Biochemist: The target is a putative pre-16S rRNA nuclease from Hippea, possibly just one domain of it, and the design is a 72-residue minibinder.

Target sequence: MRILGIDYGTKKIGIAISDETNTIALPHGVIDTDGEYLDKIKEIVKKNKITRIVVGMPITLKGEKGKRALETEDFINELACKIENIEIVEWDERLSTRFSERILNKANVKGRKNKKKVIDKIAATFILQGYLDSLI

Starting binder: MSRKFRLKKRALIRQLSKPRLSDDEMFVLYLAAFTLEEDARRNGEYEEFKRLIRRLRKMREYREMLRFVNSL

Predicted structure:
Amino acid sequence: MRILGIDYGTKKIGIAISDETNTIALPHGVIDTDGEYLDKIKEIVKKNKITRIVVGMPITLKGEKGKRALETEDFINELACKIENIEIVEWDERLSTRFSERILNKANVKGRKNKKKVIDKIAATFILQGYLDSLI
Amino acid sequence: MSRKFRLKKRALIRQLSKPRLSDDEMFVLYLAAFTLEEDARRNGEYEEFKRLIRRLRKMREYREMLRFVNSL
């Protein structure tokens, strides 16, 4: 039983999967947001025995839901329809971003541009790790 | 409290022991190790935390990952 993390975008979808003990988030891959992405996610869920999907919700610091948040909600609805018997959890992306920047400083990642590029690359992993940390 | 530290450290070590780690996996494991520092200090586990960080920094995959991350 493992947990899947998703960073939804209109062009690309980031995927992370927890380790077998649901303690550490690991990057899995990136898929294109094409006509087949729901089927691809369904296969990942089946292959990895996923029982819960955590989807990052792009909420502003003021707590507002913009266009991206509405697009993400539409994605979640489609996902719930496509995959039966799956729990879907929304996770506030802002909590993961601030934590990630602090840790990147400790890891000697220099400069704001480099930090942003790293965060964008593994955003799904940060989302999932934030959720996993809340469970223990 | 020390339960969280021990569980996460055990999971990290298991993943680090795998024969093939991508740059992304190595980076995530390295970052996850740093999330343990405060708990390690509070729970008398700081020497174990330092040993974990030293192990990570000696890995060839760490040096490759660090060059990649800092060159972005």

Where is the site?

Structural biologist: It spans the target's helices from Phe99 to Asp133, the nearby Ile136, and a loop and strand from Asp19 to Pro27. The binder meets it mainly with its first two helices. Every structure and binding verdict here comes from computation, not experiment.

Biochemist: I need a mutant at least as good as the parent sequence, the best design so far. Does Asp24 to Gly clear that bar?

Structural biologist: No, it is predicted to fall short. Binder Asp24 forms a salt bridge with target Lys121, whereas glycine only grazes target Pro27. Having no side chain, it probably leaves a gap and may loosen the helix.

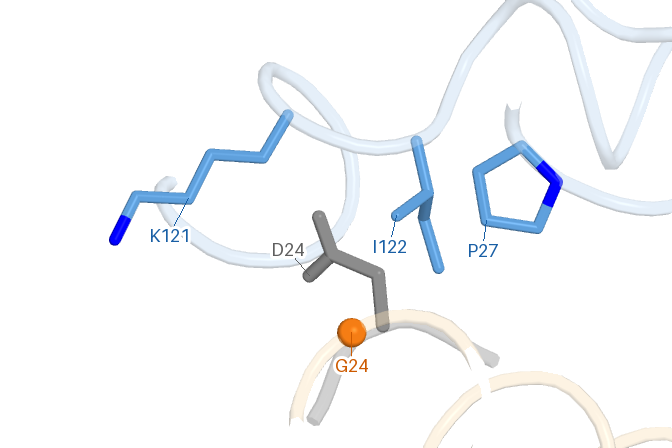
Binder Asp24 to Gly near Pro27, Lys121 and Ile122, with the old side chain gray, the new residue orange and target residues blue. The close-ups each come from a single predicted structure, whose polar contacts are dashed; the text goes by what most predictions agree on, which may be fewer bonds.

Biochemist: Would you expect Tyr30 to Trp with Ala32 to Arg to help engage the target?

Structural biologist: Yes, the pair should help. Tryptophan rests on target Ala107, as tyrosine does. Ala32 hardly reaches target Ile24, but the longer arginine packs against both it and Gln129. That added reach may matter, though the substitutions come together and share the credit. This mutant becomes the parent sequence.

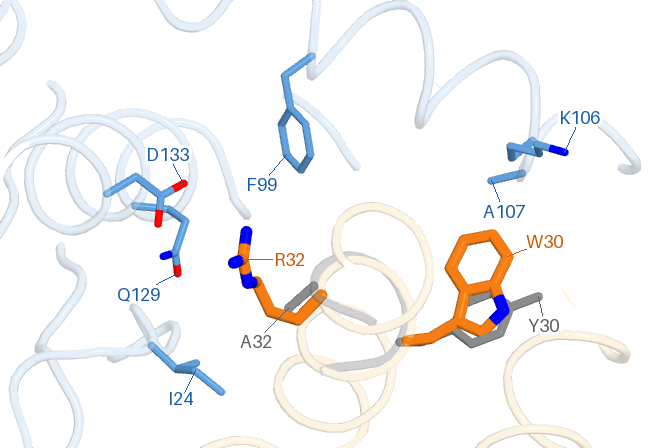
Tyr30 to Trp and Ala32 to Arg, with target Ile24, Ala107 and Gln129.

Biochemist: How would you classify binding after Leu7 to Phe?

Structural biologist: Greatly decreased, by prediction. Leucine brushes the target's Thr23 and Ile136, and phenylalanine only Thr23. Such faint contacts don't explain so large a drop.

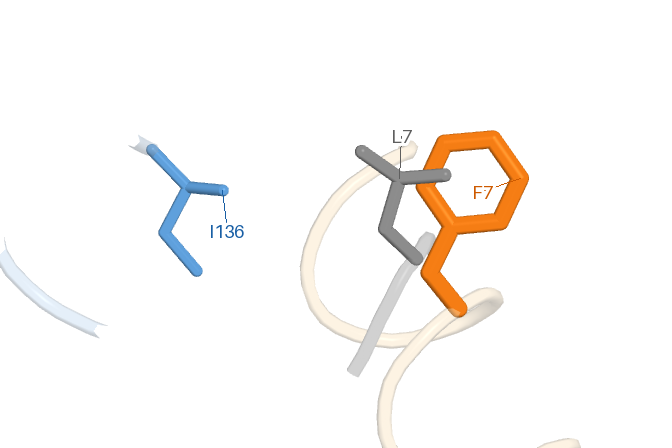
Leu7 to Phe beside target Ile136.

Biochemist: Briefly, Leu12 to Val and binding?

Structural biologist: Severely impaired in the model, with no reliable placement of the binder. Leu12 only skims target Ile24, so the cause may lie within the binder: valine branches at its beta carbon, which suits helices poorly.

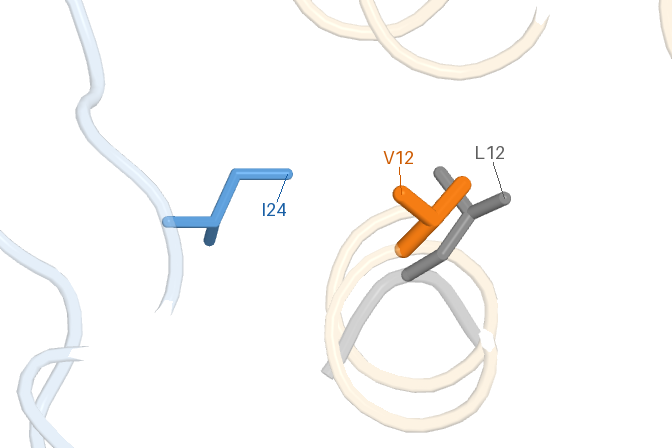
Leu12 to Val beside target Ile24.

Biochemist: What does Lys4 to Arg with Leu29 to Asn do?

Structural biologist: It is predicted to impair binding sharply. Arginine keeps lysine's packing and backbone hydrogen bond at target Ile136, and also bonds to the backbone of Asp133. Asparagine gives up leucine's packing on target Ile24. That hydrophobic loss is a plausible cause, but this pair can't establish it.

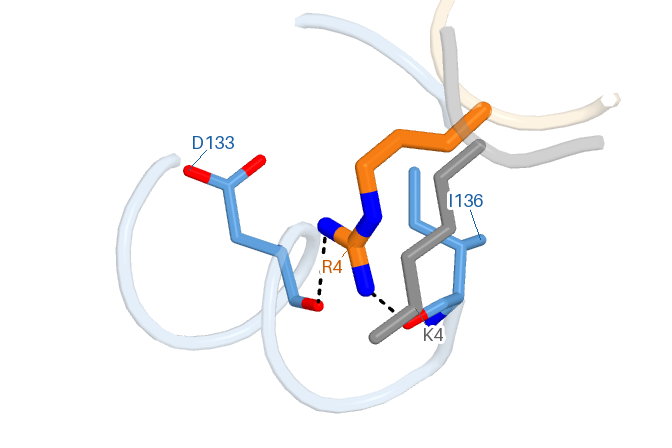
Lys4 to Arg with target Asp133 and Ile136.

Biochemist: Is Arg14 to Leu with Leu29 to Val likely to keep, gain or lose binding?

Structural biologist: Likely to lose a great deal, and no dependable complex emerges. In the parent sequence, Arg14 grazes target Thr21 and Leu29 lies against target Ile24. Either the lost charge or the shorter, branched side chain could be responsible.

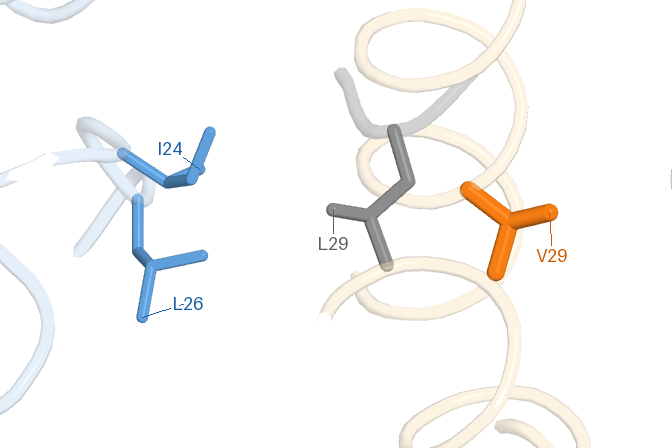
Leu29 to Val near target Ile24 and Leu26.

Biochemist: Does Arg32 to Val with Lys50 to Arg measure up to the parent sequence?

Structural biologist: No, its predicted binding is weaker. Valine still meets target Ile24 but no longer reaches Gln129, while binder position 50 makes no lasting contact either way. That suggests length matters at position 32, without isolating it.

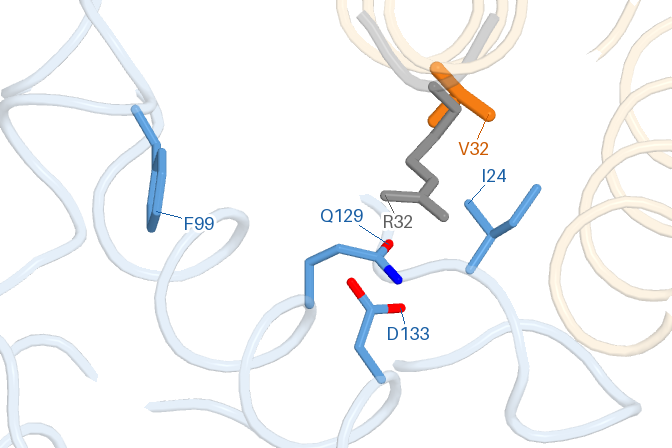
Arg32 to Val with target Ile24 and Gln129.

Biochemist: Should Lys4 to Phe with Leu72 to Tyr help engagement?

Structural biologist: No, it should hinder it. Phenylalanine packs on target Ile136, but its ring cannot donate lysine's hydrogen bond. The backbone bond from binder Leu72 to target Lys110 also goes, with tyrosine just brushing the target's Asn114 and Lys117. Either loss could contribute.

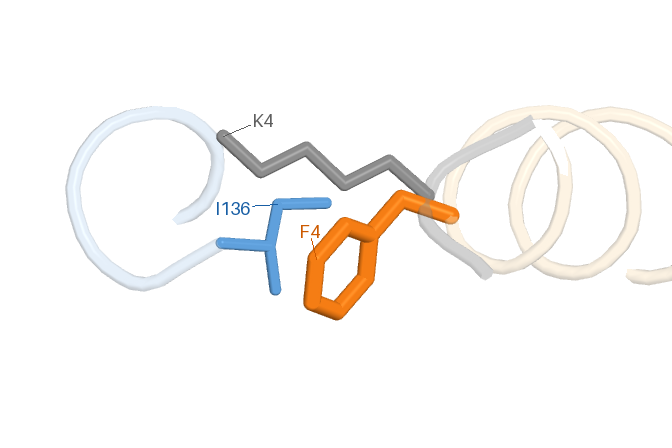
Lys4 to Phe beside target Ile136.

Biochemist: With Asp24 to Leu, is binding increased, decreased or unchanged?

Structural biologist: About unchanged in the prediction, so the parent sequence stays. Leucine gives up the salt bridge to target Lys121, keeps Pro27 and picks up Ile122. Given the glycine result, I infer that this position needs a side chain, and that hydrophobic packing can stand in for charge.

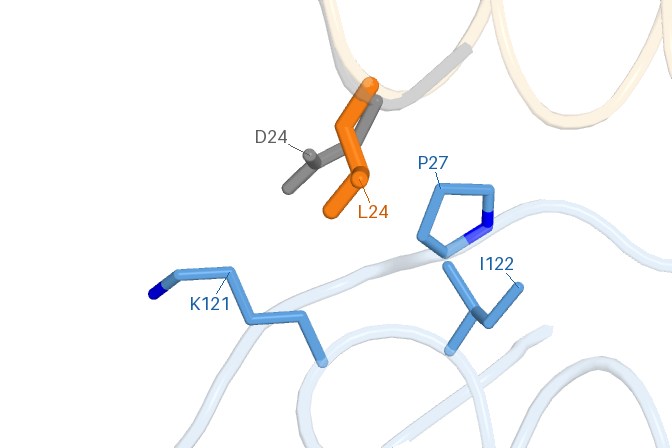
Asp24 to Leu among target Pro27, Lys121 and Ile122.

Biochemist: In short, Lys18 to Tyr with Val28 to Ile?

Structural biologist: Computed binding is impaired. Tyrosine trades lysine's salt bridge with target Glu20 for a hydrogen bond and leans on target Leu26. Isoleucine meets the same target residues as valine, Pro27, Ile122 and Thr125, but the binder shifts. Extra bulk at either position might displace it.

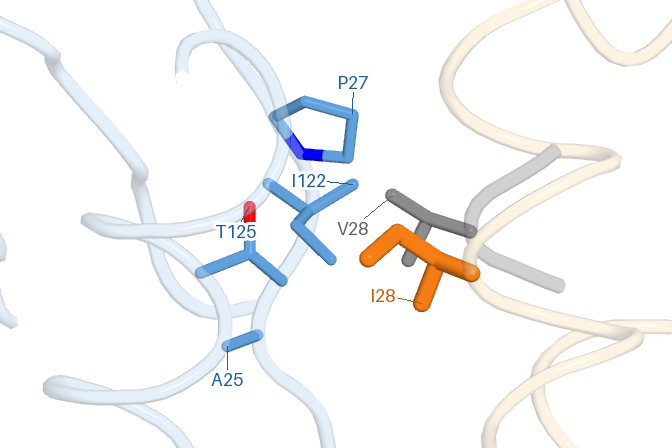
Val28 to Ile among target Pro27, Ile122 and Thr125.

Biochemist: Explain the effect of Phe27 to Leu with Leu72 to Ser.

Structural biologist: It leaves predicted binding much the same, and is not carried forward. Leucine covers the target's Val118 and Ile122 as phenylalanine does, so a ring seems dispensable. Serine loses the backbone bond to target Lys110, suggesting that this bond matters little.

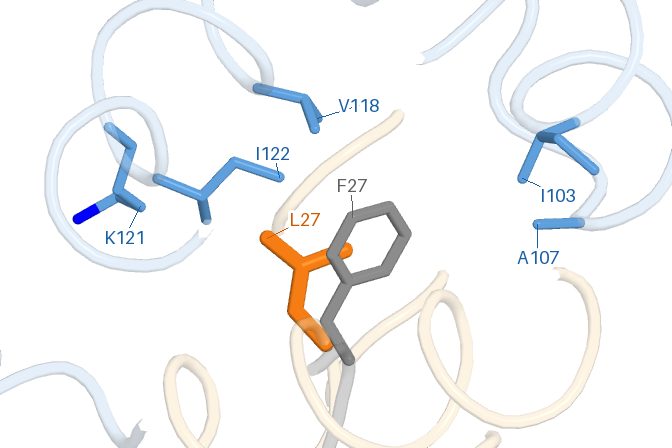
Phe27 to Leu against target Val118 and Ile122.

Biochemist: Would Lys8 to Ala keep, gain or lose binding?

Structural biologist: It is likely to lose heavily. Lysine packs against target Ile136, while alanine makes only glancing contact with the target's Thr23 and Ile24. Lysine's reach may matter, as may its positive charge near target Asp133, its salt-bridge partner in the starting design.

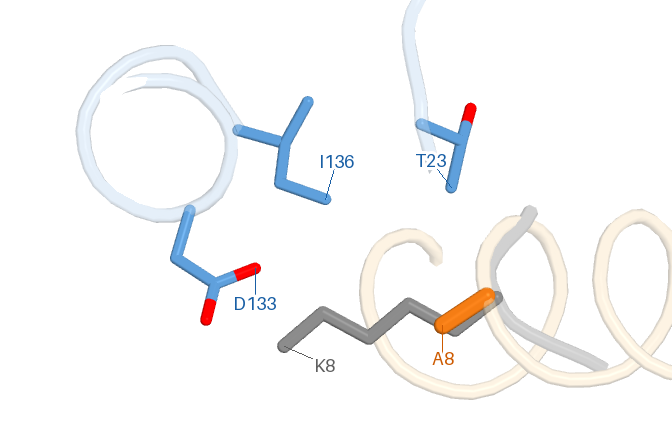
Lys8 to Ala near target Thr23, Asp133 and Ile136.

Biochemist: Is Leu12 to Ile with Glu25 to Lys at least as good as the parent sequence?

Structural biologist: No, it is predicted to fall far short. Isoleucine packs more fully on target Ile24, and lysine keeps glutamate's contact with target Pro27. The salt bridge from binder Asp24 to target Lys121 disappears, but the leucine mutant manages without it, so the contacts offer little explanation.

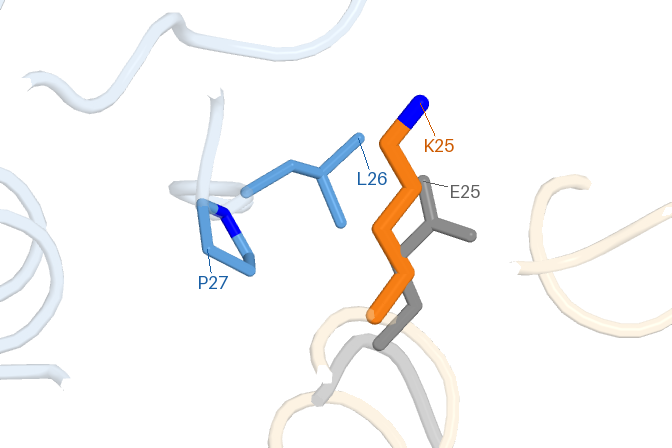
Glu25 to Lys beside target Leu26 and Pro27.

Biochemist: Do you expect Ala11 to Gln with Arg32 to Lys to help?

Structural biologist: No, it should hinder engagement badly, and the binder finds no convincing position. Ala11 sits against the target's Thr23 and Ile24, where glutamine may not fit. Lysine keeps the charge but lacks arginine's broad guanidinium group, and might pack less well by target Gln129. I can't separate those effects.

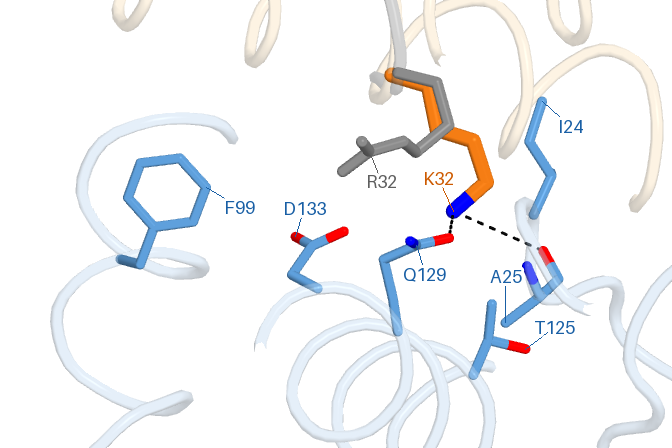
Arg32 to Lys near target Ile24 and Gln129.

Biochemist: How do you classify Leu7 to Asn with Glu38 to Gln?

Structural biologist: As a large predicted decrease, with no trustworthy binding arrangement. Neutral glutamine cannot reproduce the salt bridge from binder Glu38 to target Arg102. Leu7 scarcely touches the target's Thr23 and Ile136, yet its phenylalanine mutant also fares badly, so both substitutions are suspects.

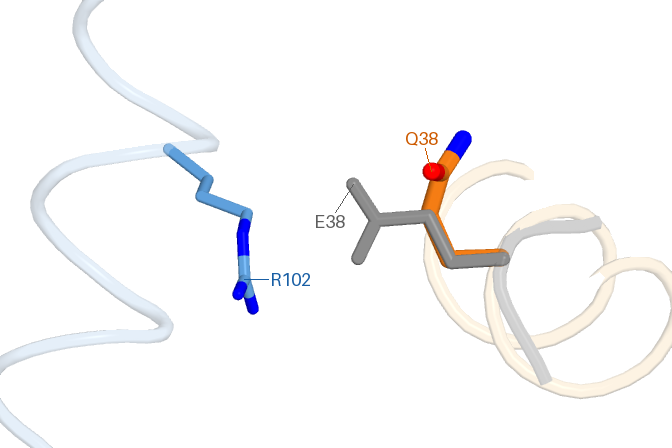
Glu38 to Gln near target Arg102, with the mutant laid onto the earlier design's pose.

Biochemist: Briefly, Glu25 to Lys alone?

Structural biologist: It improves predicted binding, giving a new parent sequence. The side chain's packing moves from target Pro27 to Leu26, and binder Lys8 regains its salt bridge with target Asp133. Lysine makes no salt bridge at position 25, so the benefit may come from how the binder settles. This also implicates Leu12 to Ile in the earlier pair. Like valine, isoleucine is beta-branched.

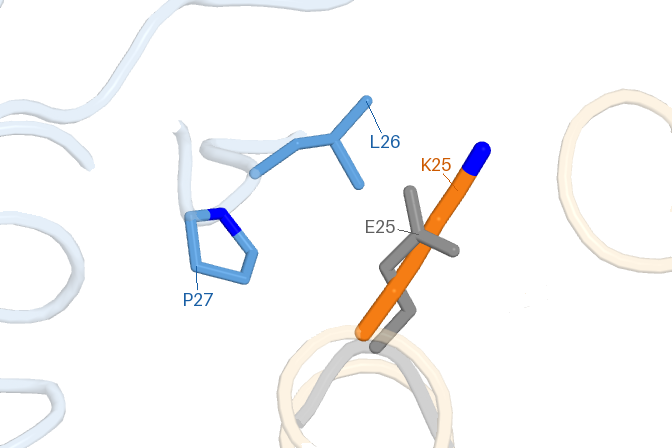
Glu25 to Lys with target Leu26 and Pro27.

Biochemist: What does Lys8 to Phe do to binding?

Structural biologist: It impairs it greatly in the model. The ring packs against the target's Thr23, Ile24 and Ile136, but forfeits lysine's salt bridge with Asp133. Since alanine also does poorly, this position appears to want a long, positive side chain, and hydrophobic bulk is no substitute.

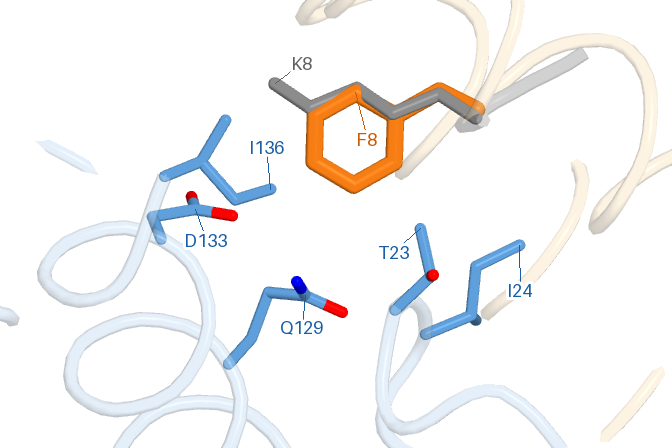
Lys8 to Phe among target Thr23, Ile24, Asp133 and Ile136.

Biochemist: Is Lys4 to Arg alone expected to keep, gain or lose binding?

Structural biologist: Likely to keep it, so the parent sequence stands. Arginine retains the packing on target Ile136 and adds a hydrogen bond to its backbone, with no evident gain. That points to Leu29 to Asn as the trouble in the earlier pair, although the parent sequence has changed since.

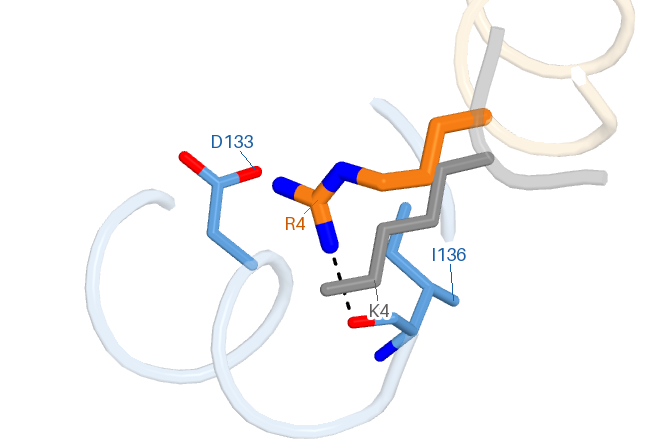
Lys4 to Arg near target Asp133 and Ile136.

Biochemist: Does Leu12 to Met hold level with the parent sequence?

Structural biologist: No, it is predicted to fall below it. Both residues only skim target Ile24, so the contacts don't account for this. Methionine isn't beta-branched, which suggests that leucine's particular shape also matters.

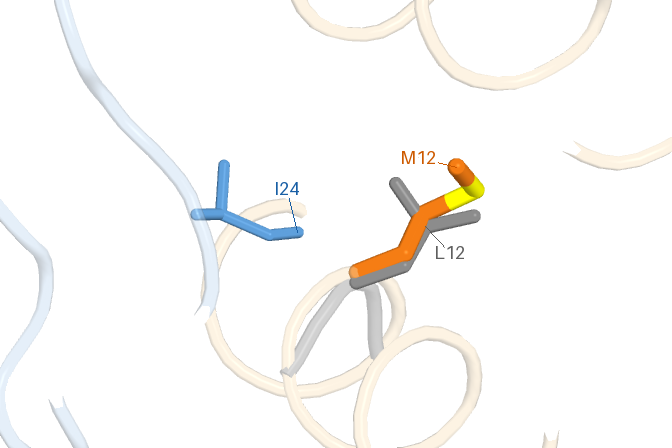
Leu12 to Met beside target Ile24.

Biochemist: Which design is best overall?

Structural biologist: The one carrying Glu25 to Lys, Tyr30 to Trp and Ala32 to Arg. Its predicted binding is far better than the starting design's, and its interface is modelled with confidence.

Final binder: MSRKFRLKKRALIRQLSKPRLSDDKMFVLWLRAFTLEEDARRNGEYEEFKRLIRRLRKMREYREMLRFVNSL

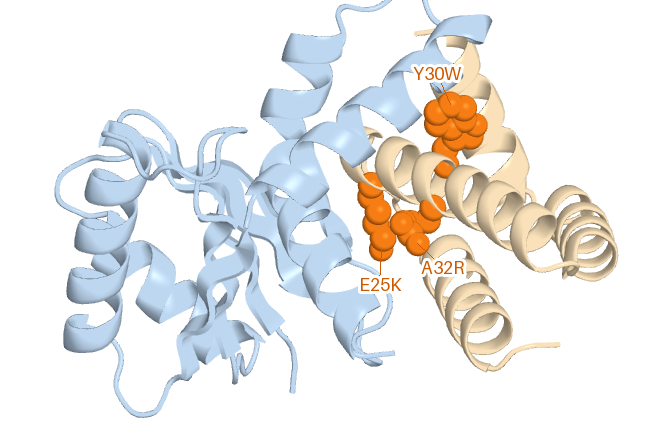
The whole final complex, with the target pale blue, the binder pale orange and side chains that differ from the start as orange spheres.

Biochemist: What does this target want from a binder?

Structural biologist: The predictions favor a largely hydrophobic face on the binder's second helix. Phe27, Val28, Trp30, Leu31, Phe34 and Thr35 cover the target's Pro27, Phe99, Ile103, Leu104, Ala107, Val118, Ile122 and Phe126, though Leu31, Phe34 and Thr35 are never varied. Leucine appears acceptable at binder position 27, and position 24 takes aspartate or leucine.

Around that face, they favor long, charged side chains: binder Lys8 at target Asp133, Lys25 on target Leu26, Arg32 against target Ile24 and Gln129, and lysine or arginine at position 4 by target Ile136. Binder Lys18 pairs with target Glu20, and binder Glu38 with target Arg102 and Lys106, though both are changed only alongside other substitutions.

They disfavor glycine at binder position 24, alanine or phenylalanine at 8, and replacing Leu7 or Leu12, however slight their contacts look. On evidence from paired substitutions alone, they also favor keeping Ala11 small and retaining Leu29.